The target is a TetR family transcriptional regulator from Actinomycetes.

Target sequence: MARELHIAATSVYIHFADRDLATLECFHRDLVRATEQAEAGPAGPAGKLRARVLLLGEWVHRHPGLYKVLHESTLNQRTSMAFKQELAERTTAAVQRCMDAGLAPADDAATVSLDLRAAVHGAVSMRVNQPDLPWTPLEEQVDRFLVKLVGIPPEAL

Starting minibinder: SEEIIESIELKNKKGDELRLEEIKDDDGTRYLLYINLPEEEGDQEIIPLTKDEFEILLKFFREQQ

Computed backbone of the complex, before any changes:
Amino acid sequence: MARELHIAATSVYIHFADRDLATLECFHRDLVRATEQAEAGPAGPAGKLRARVLLLGEWVHRHPGLYKVLHESTLNQRTSMAFKQELAERTTAAVQRCMDAGLAPADDAATVSLDLRAAVHGAVSMRVNQPDLPWTPLEEQVDRFLVKLVGIPPEAL
Amino acid sequence: SEEIIESIELKNKKGDELRLEEIKDDDGTRYLLYINLPEEEGDQEIIPLTKDEFEILLKFFREQQ
């Protein structure tokens, strides 16, 4: 059957620059708010890093389509998306605070953060795209990443 | 048969297109985002959305009008 249009399509000029895509941050505003609340909370550095990672996983579970748009789509070829750089910098700072507190071995926090972010994005992407794999609970997988990639002792999680 | 309930698009000067659609057929209602970057090789990209995600994007698209 041919498609039938009931509402007139309207075209508007848009620009896919970093500033224009900053307005797309409304799509993850609740994630940003939740991470800010956790950062202000009482948990130590390891708990705050753990919360940051788990909140992303919860957001992806609720918004798999927006995750694909913001992180996997061809739109990523057109723009650097400044909000993603900011999130990455905040994760790096959280890793550094774990090292400064003696909860992880001293290392290059930017490198460790990138390894952690790569593992987490791989996990959430595969959970979205291959949900029938025998996944363990996300919390357990994240804890393994924090132990093995960041070096946080299991008793600190 | 397939019936488009809602359709709205954004374009830029390069011809890049984002199109948001609500579609009803015999199997129910689907919400789709189409991404077409004409300077890139390949077919348009189609991303299925939840209803909540569609409503978030629809508000954004309407605010660009």
């Amino acid at each position: 059957m041919a498609r039938e249009l009931h509402i007139a399509a309207t075209s508007v000029y848009i620009h896919f620059a970093d500033r224009d895509l900053a307005t797309l941050e409304c799509f993850h505003r609740d994630l940003v708010r939740a991470t800010e609340q956790a950062e202000a909370g009482p948990a130590g550095p390891a708990g705050k890093l753990r919360a940051r990672v788990l909140l992303l996983g919860e957001w992806v579970h609720r918004h798999p389509g927006l995750y694909k748009v913001l992180h996997e789509s061809t739109l990523n070829q057109r723009t650097s998306m400044a909000f993603k750089q900011e999130l990455a910098e905040r994760t790096t700072a959280a890793v550094q605070r774990c090292m400064d507190a003696g909860l992880a071995p001293a290392d290059d926090a930017a490198t460790v953060s990138l390894d952690l972010r790569a593992a987490v994005h791989g996990a959430v992407s595969m959970r979205v795209n291959q949900p029938d794999l025998p996944w363990t609970p996300l919390e357990e997988q994240v804890d393994r990443f924090l132990v093995k990639l960041v070096g946080i002792p299991p008793e600190a999680l | 048969s397939e019936e488009i309930i809602e359709s709205i698009e954004l374009k830029n000067k390069k011809g890049d297109e984002l199109r948001l659609e609500e579609i009803k057929d015999d199997d129910g209602t689907r919400y789709l985002l189409y991404i077409n970057l004409p300077e890139e090789e390949g077919d348009q990209e189609i991303i299925p959305l939840t209803k909540d995600e569609f409503e978030i994007l629809l508000k954004f698209f309407r605010e660009q009008q």

Every structure and outcome here is a computed prediction, with no laboratory measurement behind it.

The first mutant, L10V/L49V/E53N, scores far below the parent sequence, here the starting design, and has no reliable pose. In the parent, binder Leu10 touches target Ile14, binder Leu49 touches target Gly65, and binder Glu53 hydrogen-bonds to the backbone of target Gly65 and Leu66. Shorter side chains or the lost charge could each be responsible.

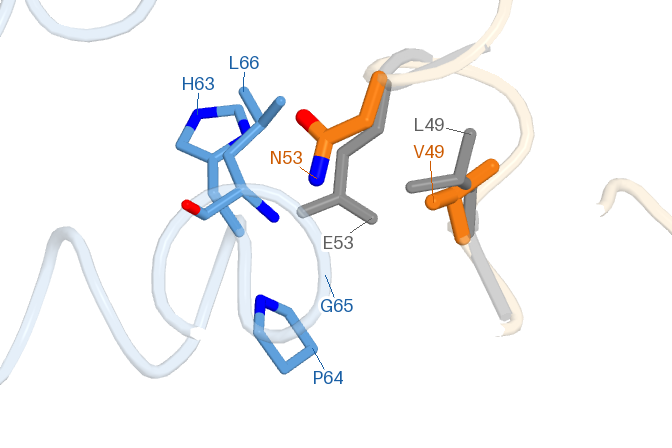
E53N and L49V on the parent's pose near target His63 to Leu66, with old side chains gray, new ones orange and target residues blue. Each close-up shows one of several predicted models, with close polar atoms joined by dashes; a bond that most other predictions lack is treated as absent in the text.

With L37I/L49I, predicted binding is sharply reduced. Binder loop residue 37 keeps target Arg78 but loses Thr74, while binder Ile49 still meets target Gly65 and binder Ile47 no longer does. Isoleucine branches closer to the backbone than leucine and may fit these loops poorly, though the contact changes look small for such a drop.

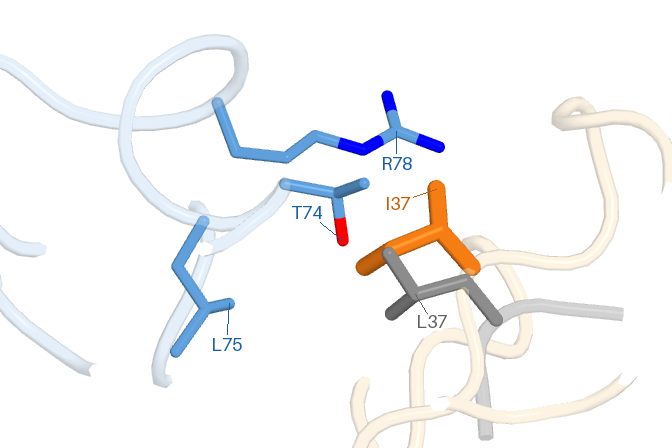
L37I with target Thr74, Leu75 and Arg78.

I5A/E9Q leaves predicted binding essentially unchanged. Position 5, on the binder's first strand, only grazes the target either way. Binder Gln9 trades glutamate's hydrogen bond to target Ser11 for backbone bonds to target Val12 and Ile14 and contact with Tyr13. The parent stays.

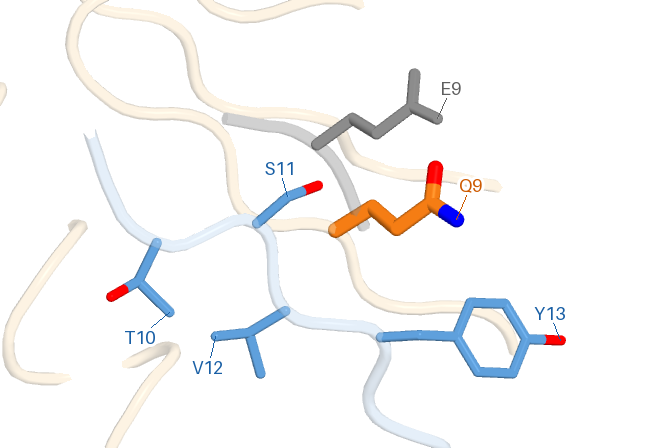
E9Q with target Thr10 to Tyr13.

E9D/E45R is computed to be strongly unfavorable, and its placement is uncertain. Glu45, on the binder's fourth strand, had rested against target Ser73 and hydrogen-bonded to Thr74, including its backbone. Arginine cannot accept such bonds, although shortening binder Glu9 may also matter.

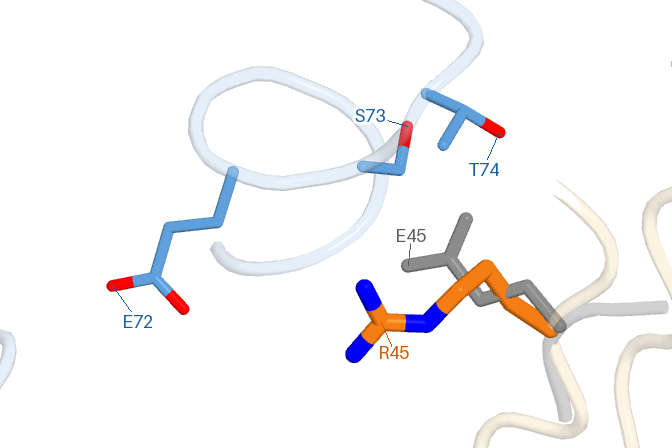
E45R on the parent's pose near target Glu72, Ser73 and Thr74.

Predicted binding falls steeply for E39A/E53R, which finds no dependable pose. Alanine removes the salt bridge from binder loop residue Glu39 to target Arg78. At binder position 53, a long positive side chain replaces an acid that probably suits the target's backbone NH groups.

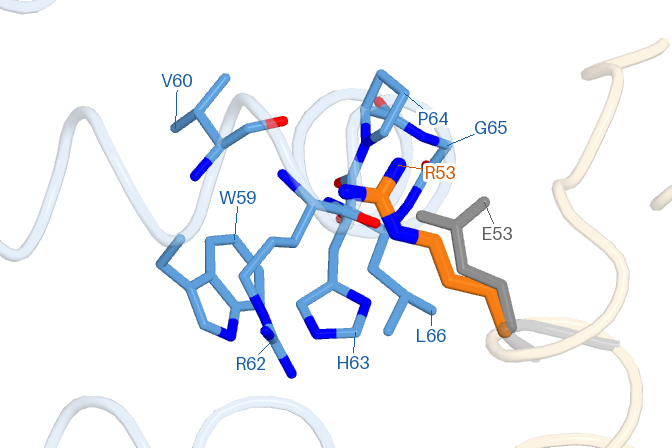
E53R on the parent's pose near target Arg62 to Leu66.

E3T/L10I/Q65H scores about level with the parent sequence and is not kept. Binder position 3 loses target His6, binder Ile10 touches target Phe16 as well as Ile14, and binder position 65 stays against target Val12. Small gains and losses may cancel.

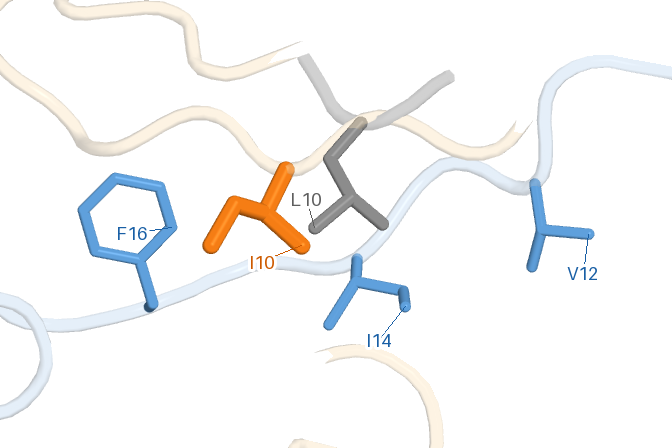
L10I with target Val12, Ile14 and Phe16.

For E41G/E53D/F60I, predicted binding is again about unchanged, so the parent stands. Binder position 41 has no lasting target contact. On the binder's helix, Asp53 retains glutamate's backbone bonds and adds a hydrogen bond to target His63. However, replacing binder Phe60 with isoleucine exchanges target Phe27 for Arg19, and binder Leu57 also loses Phe27, perhaps offsetting a gain.

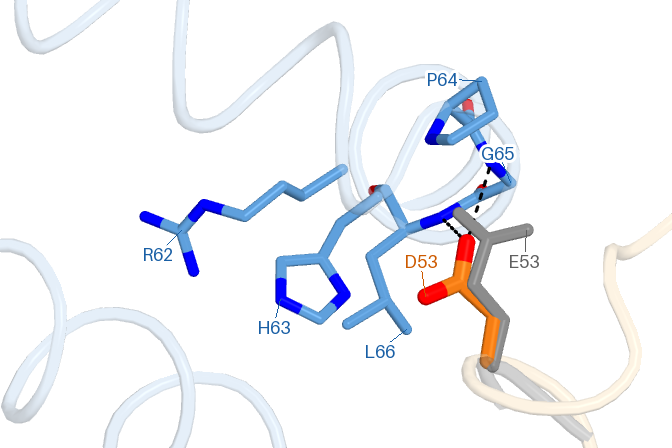
E53D with target Arg62 to Leu66, the parent laid onto the mutant's pose.

T50V/E53L scores well below the parent sequence, without a trustworthy pose. Binder Thr50 had only brushed target Pro64, so suspicion falls on binder position 53, where leucine cannot make glutamate's side-chain hydrogen bonds.

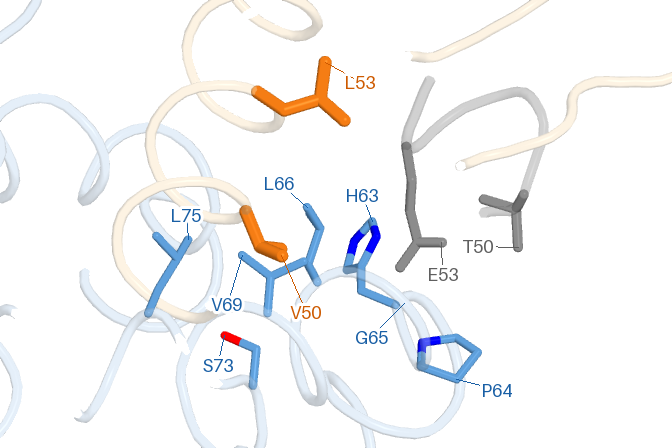
E53L and T50V on the parent's pose near target His63 to Leu66.

With K11V/E53D, predicted binding is improved, and this mutant becomes the parent sequence. Binder Asp53 again adds the bond to target His63. Valine favors strands, and binder Val11 lies against target Tyr13, bonding through its backbone to target Ile14 and Phe16 where lysine paired with Val12 and Ile14. The strand pairing appears to have shifted. Neither swap is tested alone, so the credit belongs to the pair.

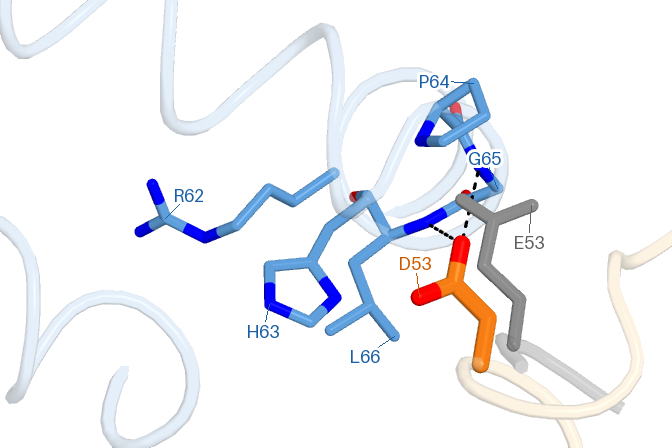
E53D with target Arg62 to Leu66.

E3T/L18W/E39T is computed to be highly unfavorable. Binder position 3 keeps target His6, but binder Thr39 loses the salt bridge to target Arg78. On the binder's second strand, Trp18 touches target Phe16 in addition to leucine's partner, Leu75. Meanwhile binder Leu33, Ile35 and Leu37 lose target Val69, Leu75 and Thr74, respectively, suggesting that the large ring displaces its neighbors.

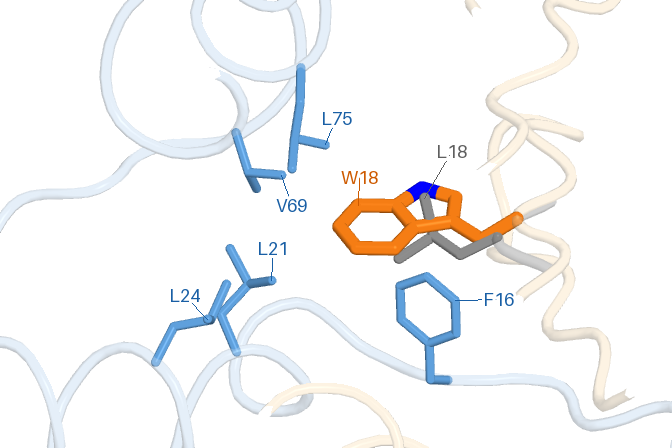
L18W with target Phe16, Leu21, Leu24, Val69 and Leu75.

E9H/E45K greatly reduces predicted binding and leaves the pose unresolved. In this parent, binder Glu9 pairs through its backbone with target Val12 and Ile14, which histidine could in principle also do. Lysine's inability to replace binder Glu45 as an acceptor for target Thr74 seems the likelier problem.

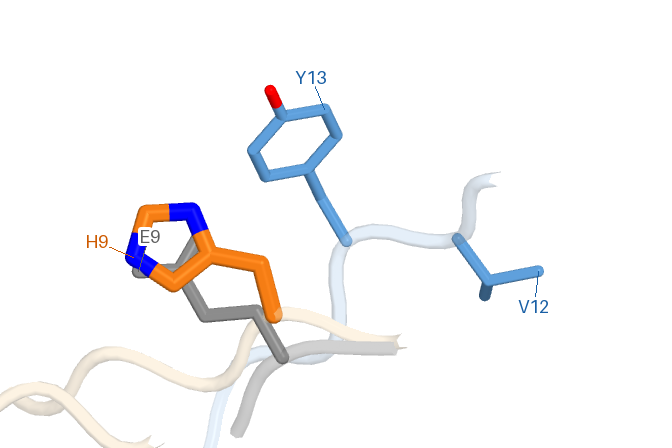
E9H with target Val12 and Tyr13.

L18Q/E40R/D53S also scores far below the parent sequence, with no settled pose. Binder position 18 turns polar beside target Leu75, binder position 40 turns positive near target Arg78, and binder position 53 loses the acid that bonded to target His63, Gly65 and Leu66. Any of these could hurt.

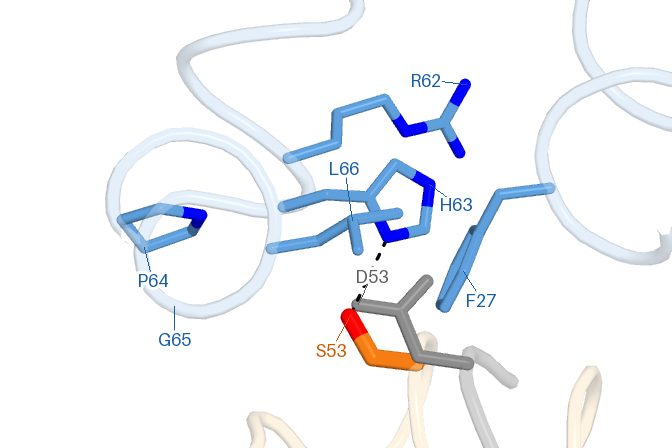
D53S with target Phe27 and Arg62 to Leu66.

S7R/E9I/Q64M is computed to be favorable and becomes the new parent sequence. Binder Arg7 keeps serine's backbone bond to target Val12 and adds a hydrogen bond to Ser11. Binder Ile9 preserves the strand pairing and rests against target Tyr13. Near the end of the binder's helix, Met64 reaches target Phe16 and Asp20, whereas glutamine only skimmed Ile14. Added nonpolar contact with aromatic rings plausibly helps, though no swap is isolated.

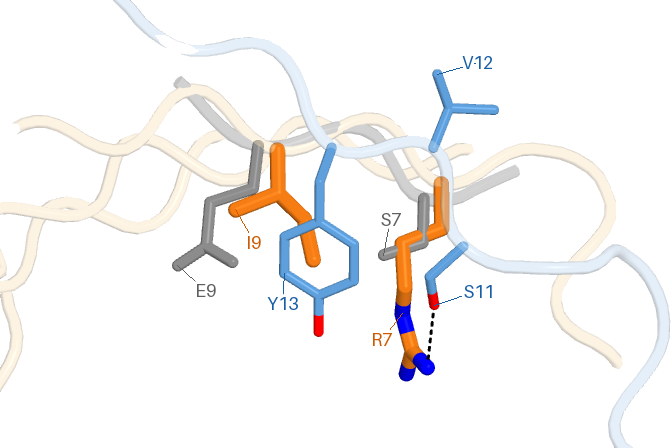
E9I and S7R with target Ser11, Val12 and Tyr13.

Predicted binding is much reduced by P48Q/F61L. Binder positions 48, on the fourth strand, and 61, on the helix, have only marginal target contact before and after. The contacts do not explain this result; an effect on the binder's own fold is possible.

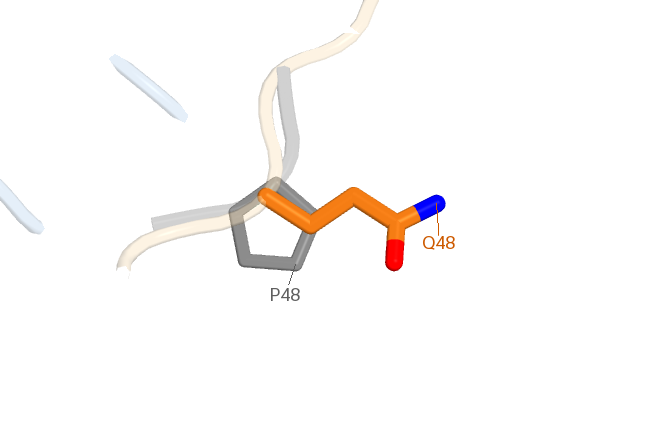
P48Q, with no target residue close enough to be drawn.

N12D/L18F/L57M lands far below the parent sequence in score. Binder Asn12 had touched target Phe16 and hydrogen-bonded to Asp18, whereas the new aspartate sits against the like-charged target Asp20. Binder Phe18 adds target Leu21 and binder Met57 adds target Val69, but binder Ile8 loses target Val12. Charge repulsion or crowding may outweigh the extra contacts.

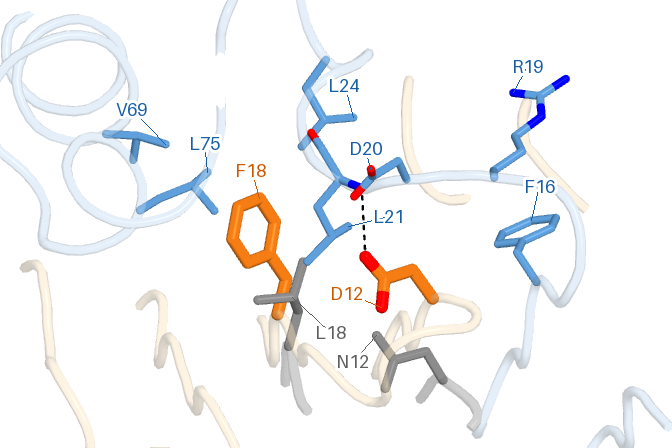
N12D and L18F with target Phe16, Asp20, Leu21 and Leu75.

L18V/E45L is computed to be very unfavorable, and no convincing pose emerges. Valine shortens binder position 18's reach toward target Leu75, while leucine at binder position 45 cannot reproduce glutamate's side-chain bonding to target Thr74.

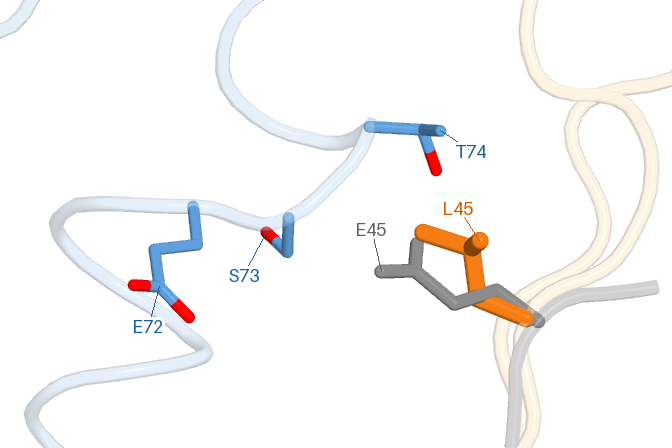
E45L on the parent's pose near target Glu72, Ser73 and Thr74.

The best design overall carries S7R/E9I/K11V/E53D/Q64M. It scores far above the start, and its interface is predicted with confidence.

Final sequence: SEEIIERIILVNKKGDELRLEEIKDDDGTRYLLYINLPEEEGDQEIIPLTKDDFEILLKFFREMQ

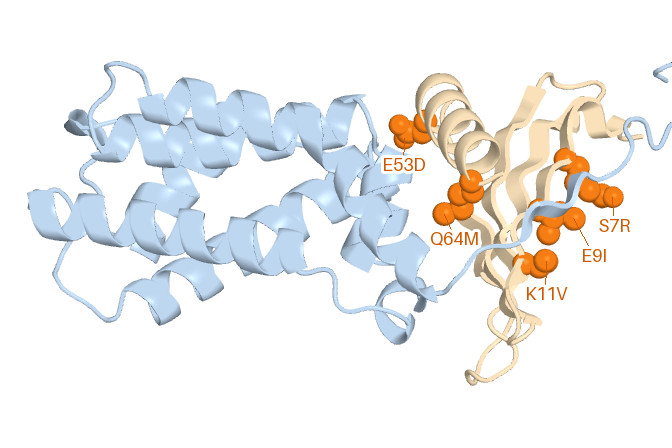
The final complex, with the target pale blue, the binder pale orange and side chains that differ from the start as orange spheres.

The predictions favor a binder strand that pairs with target Val12, Ile14 and Phe16, with Arg7 reaching target Ser11, branched nonpolar side chains at binder positions 9 and 11, and neutral Asn12 near the target's aspartates. They also favor acids at two binder sites: Asp53, or the original glutamate, against target His63, Gly65 and Leu66, and Glu45 against target Thr74. Every mutant that removes either acid scores far lower, though each carries other swaps too.

Nonpolar side chains complete the modelled interface. Binder Leu18, Ile35 and Leu37 cover target Leu75, binder Ile56, Leu57 and Phe60 gather around target Phe27, and binder Met64 meets target Phe16. Leucine looks the safest choice at binder position 18, since mutants with larger, smaller or polar replacements all fare poorly. The predictions argue against neutral or positive residues at binder positions 45 and 53, against removing acids near target Arg78, and against adding one beside target Asp20.